# Nanobody design against glycerophosphoryl diester phosphodiesterase

The target is glycerophosphoryl diester phosphodiesterase from Pseudomonadota.

Target sequence: MPRGLLLDTLWSGWLETALTLDCIAVVCNQDLWDGSSVTQARSAGLRLLAYTVNDEWAAQRLTALGIDGIITDRVDLFAPAAG

Starting nanobody, numbered sequentially: QVQLVESGGGLVQAGDSLRLACAASGITSSIAYMGWFRQAPGKEREYIARINWSDGSTYYADSVKGRYTISRDNAKNTAYLQMNSLKPEDTANYYCAAELAGLYGGLRLLRPYWGQGTQVTVSS

Folding the sequences together gives this model.
Amino acid sequence: MPRGLLLDTLWSGWLETALTLDCIAVVCNQDLWDGSSVTQARSAGLRLLAYTVNDEWAAQRLTALGIDGIITDRVDLFAPAAG
Amino acid sequence: QVQLVESGGGLVQAGDSLRLACAASGITSSIAYMGWFRQAPGKEREYIARINWSDGSTYYADSVKGRYTISRDNAKNTAYLQMNSLKPEDTANYYCAAELAGLYGGLRLLRPYWGQGTQVTVSS
């Protein structure tokens, strides 16, 4: 089963830890993603997820940064059209 | 709440041995791994040893392989780190870590928890 590392902060060594645990993804609090953190994780070949994204403004920002996916409580806002 | 309590750190001379222990309490989901990180001044935190809690398999960083041994006592929720042939470059804060596992969207999510750390100082 593929593994992800859940991050509430970008503590010293977070990237090496994700790689050492053979994670395929890092799942960060949405506020941790910026140009620098995205570049570091992407360069290491990790998938980039954000949690918990319930605001459309945040989702748009994260999409612009190139985040691979979001974890959301708002399936009504982020689900495909058809309601 | 999850707590990790380290013990066994101190000041030793090069060539000495030291044994660290880490006791976990307040466990709310399954432990996937327990292990040890270390952080020397001005360096990034290094994941040096871990043990798979269910099957006992181990990992060691190259920097400590052959000198350090991790073991577990599942009944006590305790991991041990035996450190032999210590060198001055092993001087660091040693942090116990536990990764508790959950499932989300086909991923096994590992949530890390940390102890407060114990200082190991190796003098020449």

All structures and outcomes here come from computed predictions rather than measurements.

## CDR3 along the target's N-terminal strand

In trial 1, predicted affinity for the L107M/L109P variant falls sharply relative to the starting design, which remains the reference. Binder Leu107 normally rests against target Pro2 and Ile24, and binder Leu109 against target Gly4 and Val27. The variant cannot be placed reliably. Proline may distort the stretch of CDR3 that pairs with the target's backbone, but the substitutions are not tested separately.

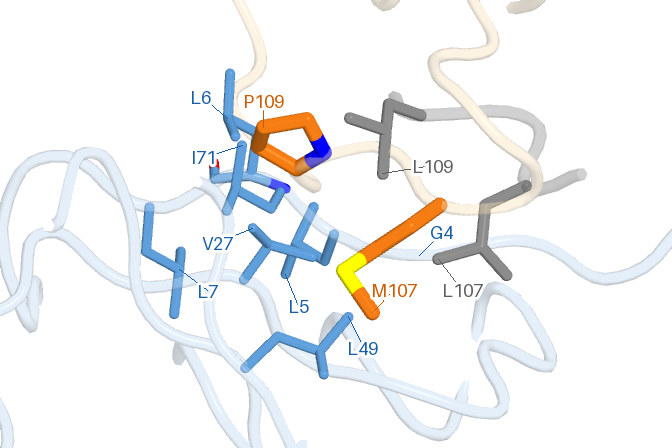
L107M/L109P overlaid on the reference pose near target Gly4, Leu6 and Val27, with old side chains gray, new ones orange and target residues blue. Dashes in these pictures mark polar contacts in a single prediction; the text follows the consensus of the predictions, so the two can differ.

After G102S/Y104L in trial 2, the binder is predicted to bind tighter and becomes the reference. Binder Leu104 covers target Ile71 as the tyrosine did, and position 102 has no stable contact in either form. Binder Tyr47 and Tyr59 lose their packing against target Thr20. These contacts do not explain the gain.

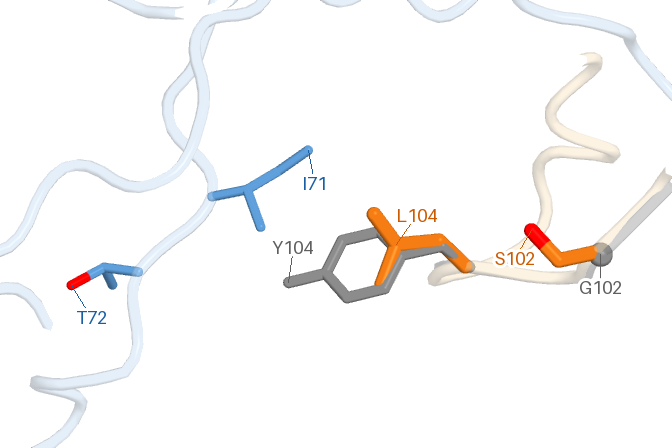
G102S/Y104L with target Ile71 and Thr72.

Applied to the reference in trial 3, L110W strongly disfavors predicted binding. Binder Leu110 lies against target Arg3 and Leu21 while its backbone hydrogen-bonds to target Gly4 and Leu6. Tryptophan yields no dependable complex, probably because its ring is too large to fit between strand and helix with those bonds intact.

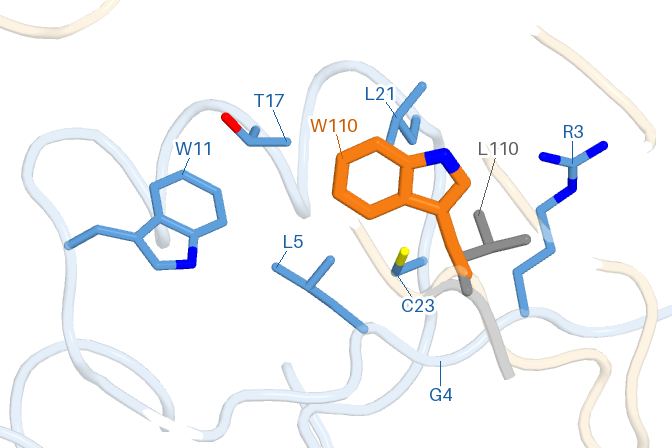
L110W among target Arg3, Leu5, Trp11 and Leu21.

For trial 4's L107I/R111N variant, modelled affinity drops steeply, and the binding mode is uncertain. In the reference, binder Arg111 contacts target Leu6 and forms a salt bridge with target Asp8, which neutral asparagine cannot reproduce. Isoleucine at 107 branches closer to the backbone and may also fit target Pro2, Arg3 and Ile24 less well.

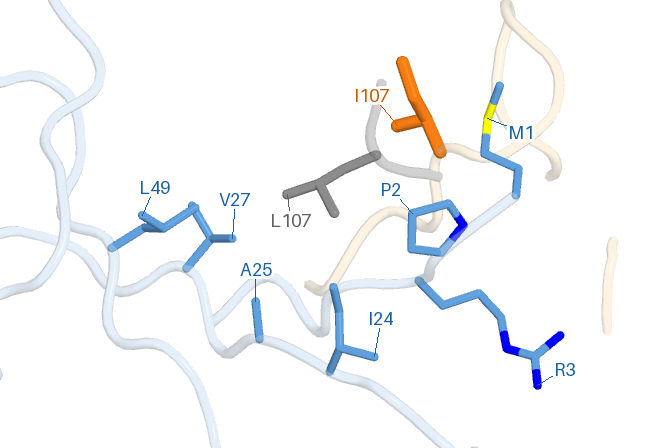
L107I overlaid on the reference pose near target Pro2, Arg3 and Ile24.

## The strand and the neighbouring helix

With R108I/P112F in trial 5, the binder is expected to bind tighter, and both substitutions are carried forward. Binder Ile108 keeps the packing against target Met1 and Arg3 and the backbone bonds to Pro2 and Gly4, while removing a positive charge beside Arg3. Binder Phe112 retains proline's contacts with target Leu5 and Trp11 and also reaches Thr17 and Leu21 on the helix. Reduced repulsion or fuller packing could each help. Elsewhere, binder Gln39 and Glu44 gain hydrogen bonds to target Ser12 and Gly13, while binder Tyr33, Tyr47 and Arg50 give up helix contacts.

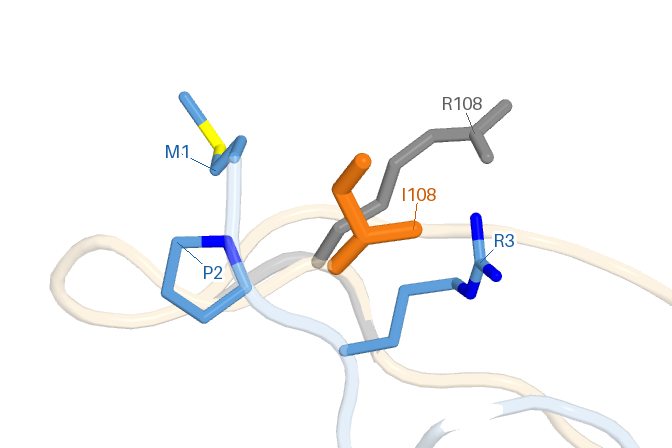
R108I beside target Met1, Pro2 and Arg3.

In trial 6, R50M/I108D weighs heavily against predicted binding and leaves no credible bound structure. Binder Arg50 only grazes target Leu21 in the reference, whereas binder Ile108 belongs to the paired CDR3 strand. Aspartate might seem to complement target Arg3, but it offers little nonpolar surface and forms strands poorly. That is a plausible cause, though R50M may contribute.

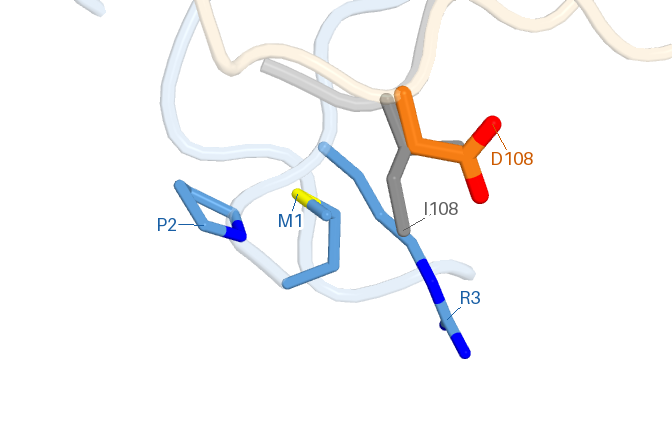
I108D beside target Met1, Pro2 and Arg3.

For Y59F in trial 7, computed affinity stays level and the reference is kept. Binder Tyr59, in CDR2, just brushes target Thr20, and phenylalanine makes no lasting contact. The hydroxyl appears to matter little in this design.

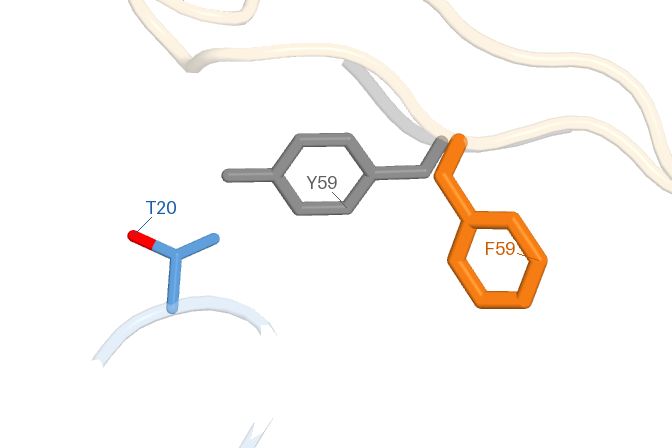
Y59F near target Thr20.

After L107H/L110T in trial 8, the binder is predicted to bind more loosely. Binder His107 still touches target Pro2 but loses Ile24. Binder Thr110 keeps the backbone pairing and hydrogen-bonds to target Arg3, yet no longer reaches Leu21. The added polar bond apparently does not repay the nonpolar packing lost across the two positions.

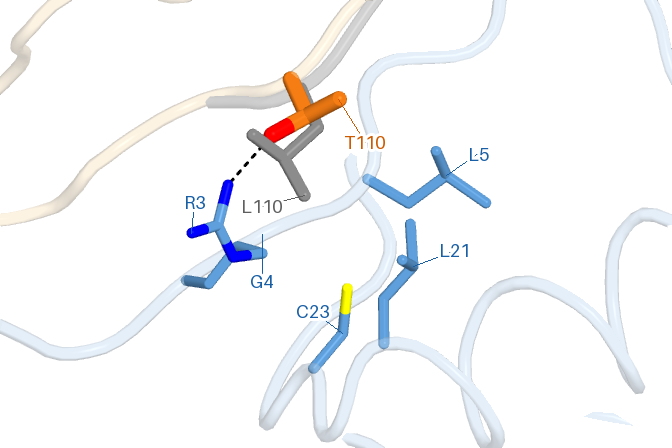
L110T with target Arg3, Gly4, Leu5 and Leu21.

Trial 9's I108F/L109Q is highly unfavorable for modelled binding, and the variant's placement is unresolved. Glutamine puts a polar amide where binder Leu109 meets target Gly4, Leu6 and Val27. Phenylalanine adds bulk where binder Ile108 meets target Met1 and Arg3. Either could upset the paired strand.

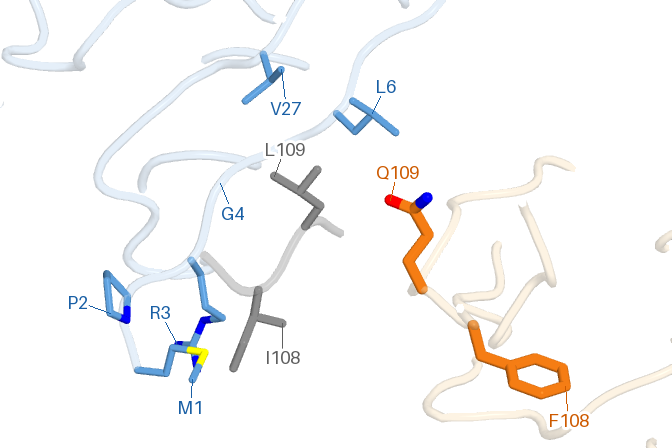
I108F/L109Q overlaid on the reference pose near target Met1, Arg3, Leu6 and Val27.

For E99T in trial 10, predicted affinity rises, making this variant the reference. Binder Glu99 has only marginal contact with target Leu21, and threonine has no steady partner, so the effect is probably indirect. Binder Tyr33 gains a hydrogen bond to target Arg3 and packing against Leu21, and binder Tyr47 returns to target Thr17. Binder Glu44 no longer sits near the like-charged target Glu16, although binder Gln39 loses its bond to target Ser12. A smaller, neutral residue may let its neighbours settle against the helix.

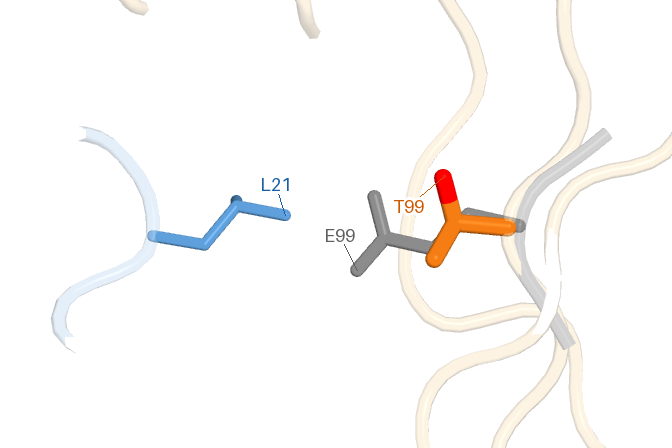
E99T near target Leu21.

## Nonpolar CDR3 contacts and the adjoining loop

After I108L/L109P in trial 11, the binder is expected to bind far more loosely. Binder Leu108 reproduces the isoleucine's contacts, but Pro109 touches only target Leu6, giving up Gly4 and Val27. New packing of binder Leu107 against target Arg3 and Gly4 does not compensate. Proline, shared with trial 1, is the likelier cause.

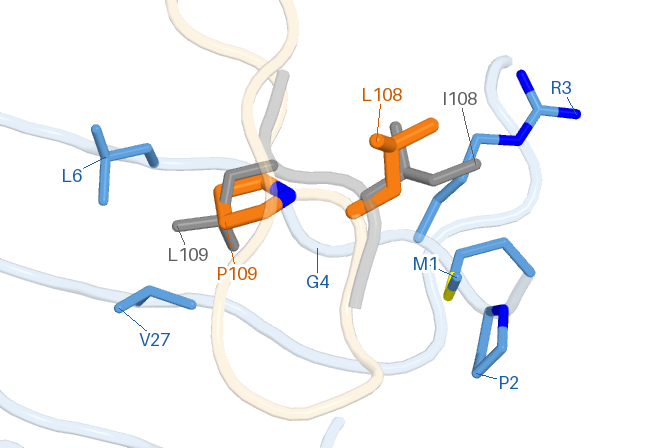
I108L/L109P with target Met1, Arg3, Gly4, Leu6 and Val27.

Applied in trial 12, L104M is predicted to be binding-neutral and is not retained. Binder Met104 sits against target Ile71 just as leucine does, suggesting that this nonpolar contact needs no exact shape.

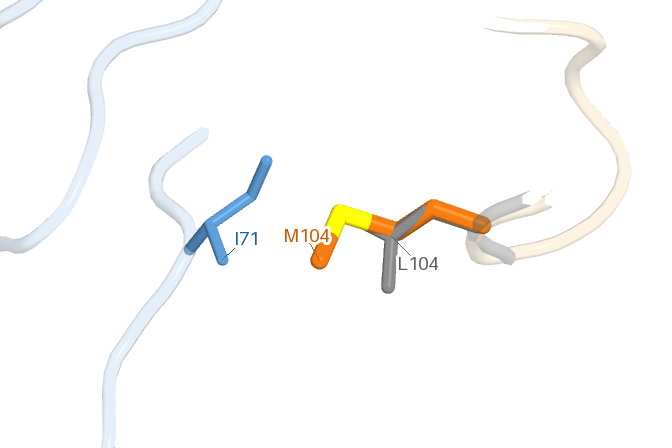
L104M beside target Ile71.

For L107T/F112R in trial 13, computed affinity falls far below the reference, with no trustworthy bound arrangement. Arginine brings a charge to the largely nonpolar patch of target Leu5, Trp11, Thr17 and Leu21 that binder Phe112 covers. Threonine at 107 offers target Pro2 and Ile24 less nonpolar surface than leucine. Both changes may be costly.

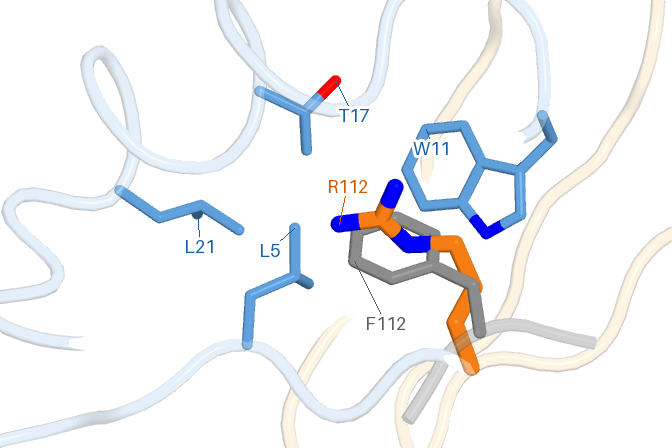
F112R overlaid on the reference pose among target Leu5, Trp11, Thr17 and Leu21.

After I108L/F112L in trial 14, the binder is predicted to bind as before, so the reference stands. Binder Leu108 keeps its backbone bonds and its contact with target Arg3 but loses Met1, and binder Leu112 touches only target Trp11. Added packing of binder Leu107 against target Arg3 and Gly4 may offset this. Tolerance of Leu108 here further implicates proline in trial 11.

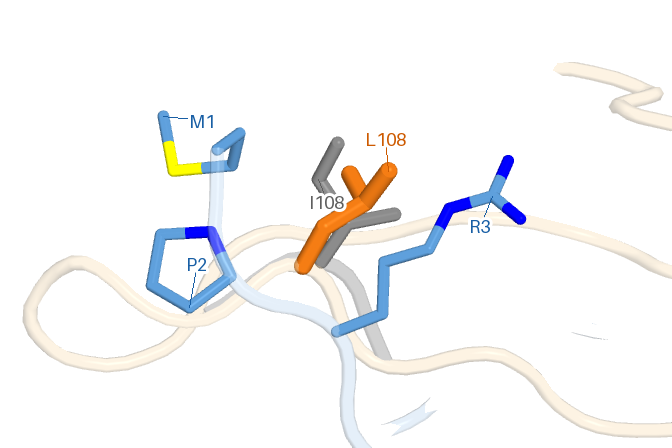
I108L beside target Met1, Pro2 and Arg3.

In trial 15, L104Y/F112I has little effect on modelled binding and is not adopted. Binder Tyr104 still meets target Ile71. Binder Ile112 holds target Leu5 and Trp11 but releases Thr17 and Leu21, while binder Phe37 picks up the Thr17 contact. Together with trial 14, this suggests that position 112 need not be aromatic.

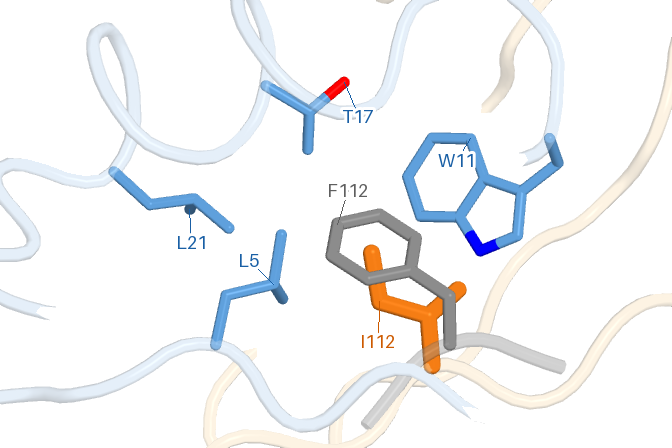
F112I among target Leu5, Trp11, Thr17 and Leu21.

For the G106I/L110R variant in trial 16, predicted affinity drops sharply, and no reliable complex emerges. In the reference, binder Leu110 rests on target Leu21 and pairs its backbone with target Gly4 and Leu6. Arginine would put a long, positively charged side chain in this nonpolar spot, close to target Arg3. Binder Gly106 has only slight contact with target Met1 and Pro2, but a bulky isoleucine there could strain the loop, so either substitution may be responsible.

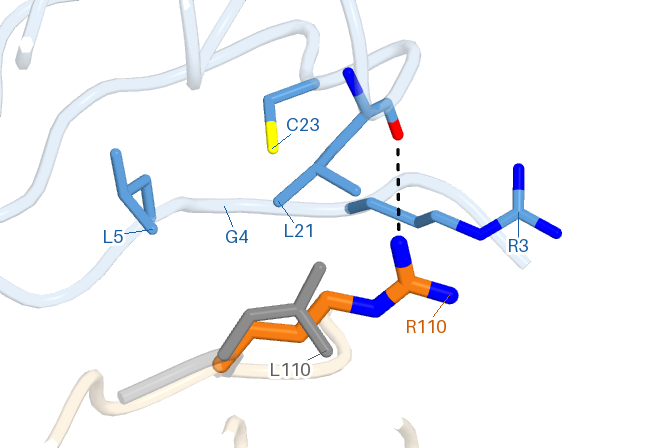
L110R among target Arg3, Gly4, Leu5, Leu21 and Cys23.

After L104Y/G106S in trial 17, the binder is expected to bind about as before, and the reference stays. Binder Ser106 skims target Met1 and Pro2 as glycine does, and binder Tyr104 keeps the contact with target Ile71. Nearby, binder Leu107 gains packing against target Arg3, while binder Leu109 loses target Gly4. Restoring tyrosine again carries no evident cost, so trial 2's gain cannot be assigned to Leu104 alone.

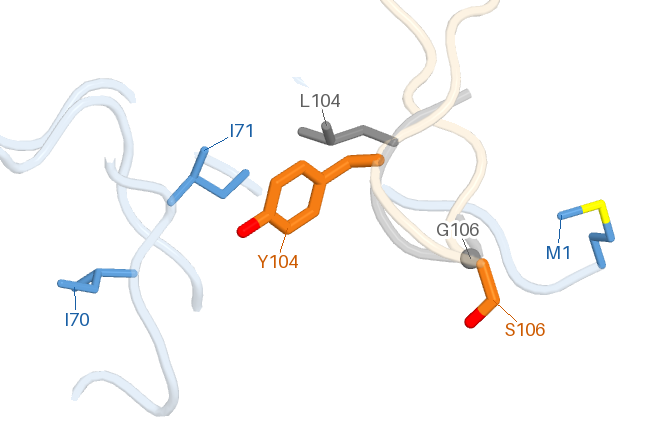
L104Y/G106S with target Met1, Ile70 and Ile71.

## The whole interface

The best design overall is the reference established in trial 10. It carries E99T/G102S/Y104L/R108I/P112F, all in CDR3. It is predicted to bind far better than the starting nanobody, and its interface is modelled with confidence.

Final nanobody: QVQLVESGGGLVQAGDSLRLACAASGITSSIAYMGWFRQAPGKEREYIARINWSDGSTYYADSVKGRYTISRDNAKNTAYLQMNSLKPEDTANYYCAATLASLLGGLILLRFYWGQGTQVTVSS

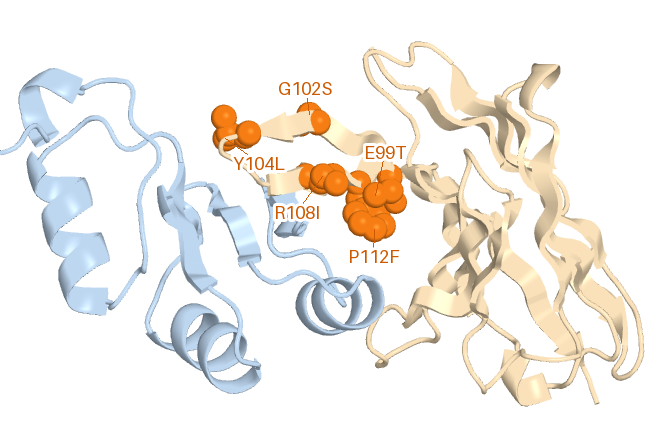
The whole final complex, with the target pale blue, the binder pale orange and the side chains of E99T/G102S/Y104L/R108I/P112F as orange spheres.

The predictions favor a binder whose CDR3 residues 107 to 112 lie along the target's N-terminal strand. The backbone of binder position 108 bonds to target Pro2 and Gly4, and that of 110 to target Gly4 and Leu6. Around this pairing, leucine is favored at binder position 107 against target Pro2 and Ile24, at 109 against target Leu6 and Val27, and at 110 against target Leu21. Every variant that replaces one of these leucines fares worse, although only position 110 is tested alone. Isoleucine or leucine suits position 108, and binder Arg111 appears worth keeping for its salt bridge with target Asp8. Position 112 calls for a nonpolar side chain against target Trp11: phenylalanine covers the most target residues, but variants with leucine or isoleucine do about as well.

Outside this stretch, the predictions allow more freedom. Binder position 104 accepts leucine, methionine or tyrosine against target Ile71, position 106 tolerates serine, and position 59 tolerates phenylalanine. Threonine is favored over glutamate at binder position 99, perhaps because it lets binder Tyr33 and Tyr47 sit against the target's helix.

The predictions argue most clearly against tryptophan at binder position 110 and proline at 109. On the less direct evidence of paired substitutions, they also disfavor trading the nonpolar side chains at 107 to 110 and 112 for polar or charged ones, even where a new hydrogen bond or an opposite charge on the target is within reach.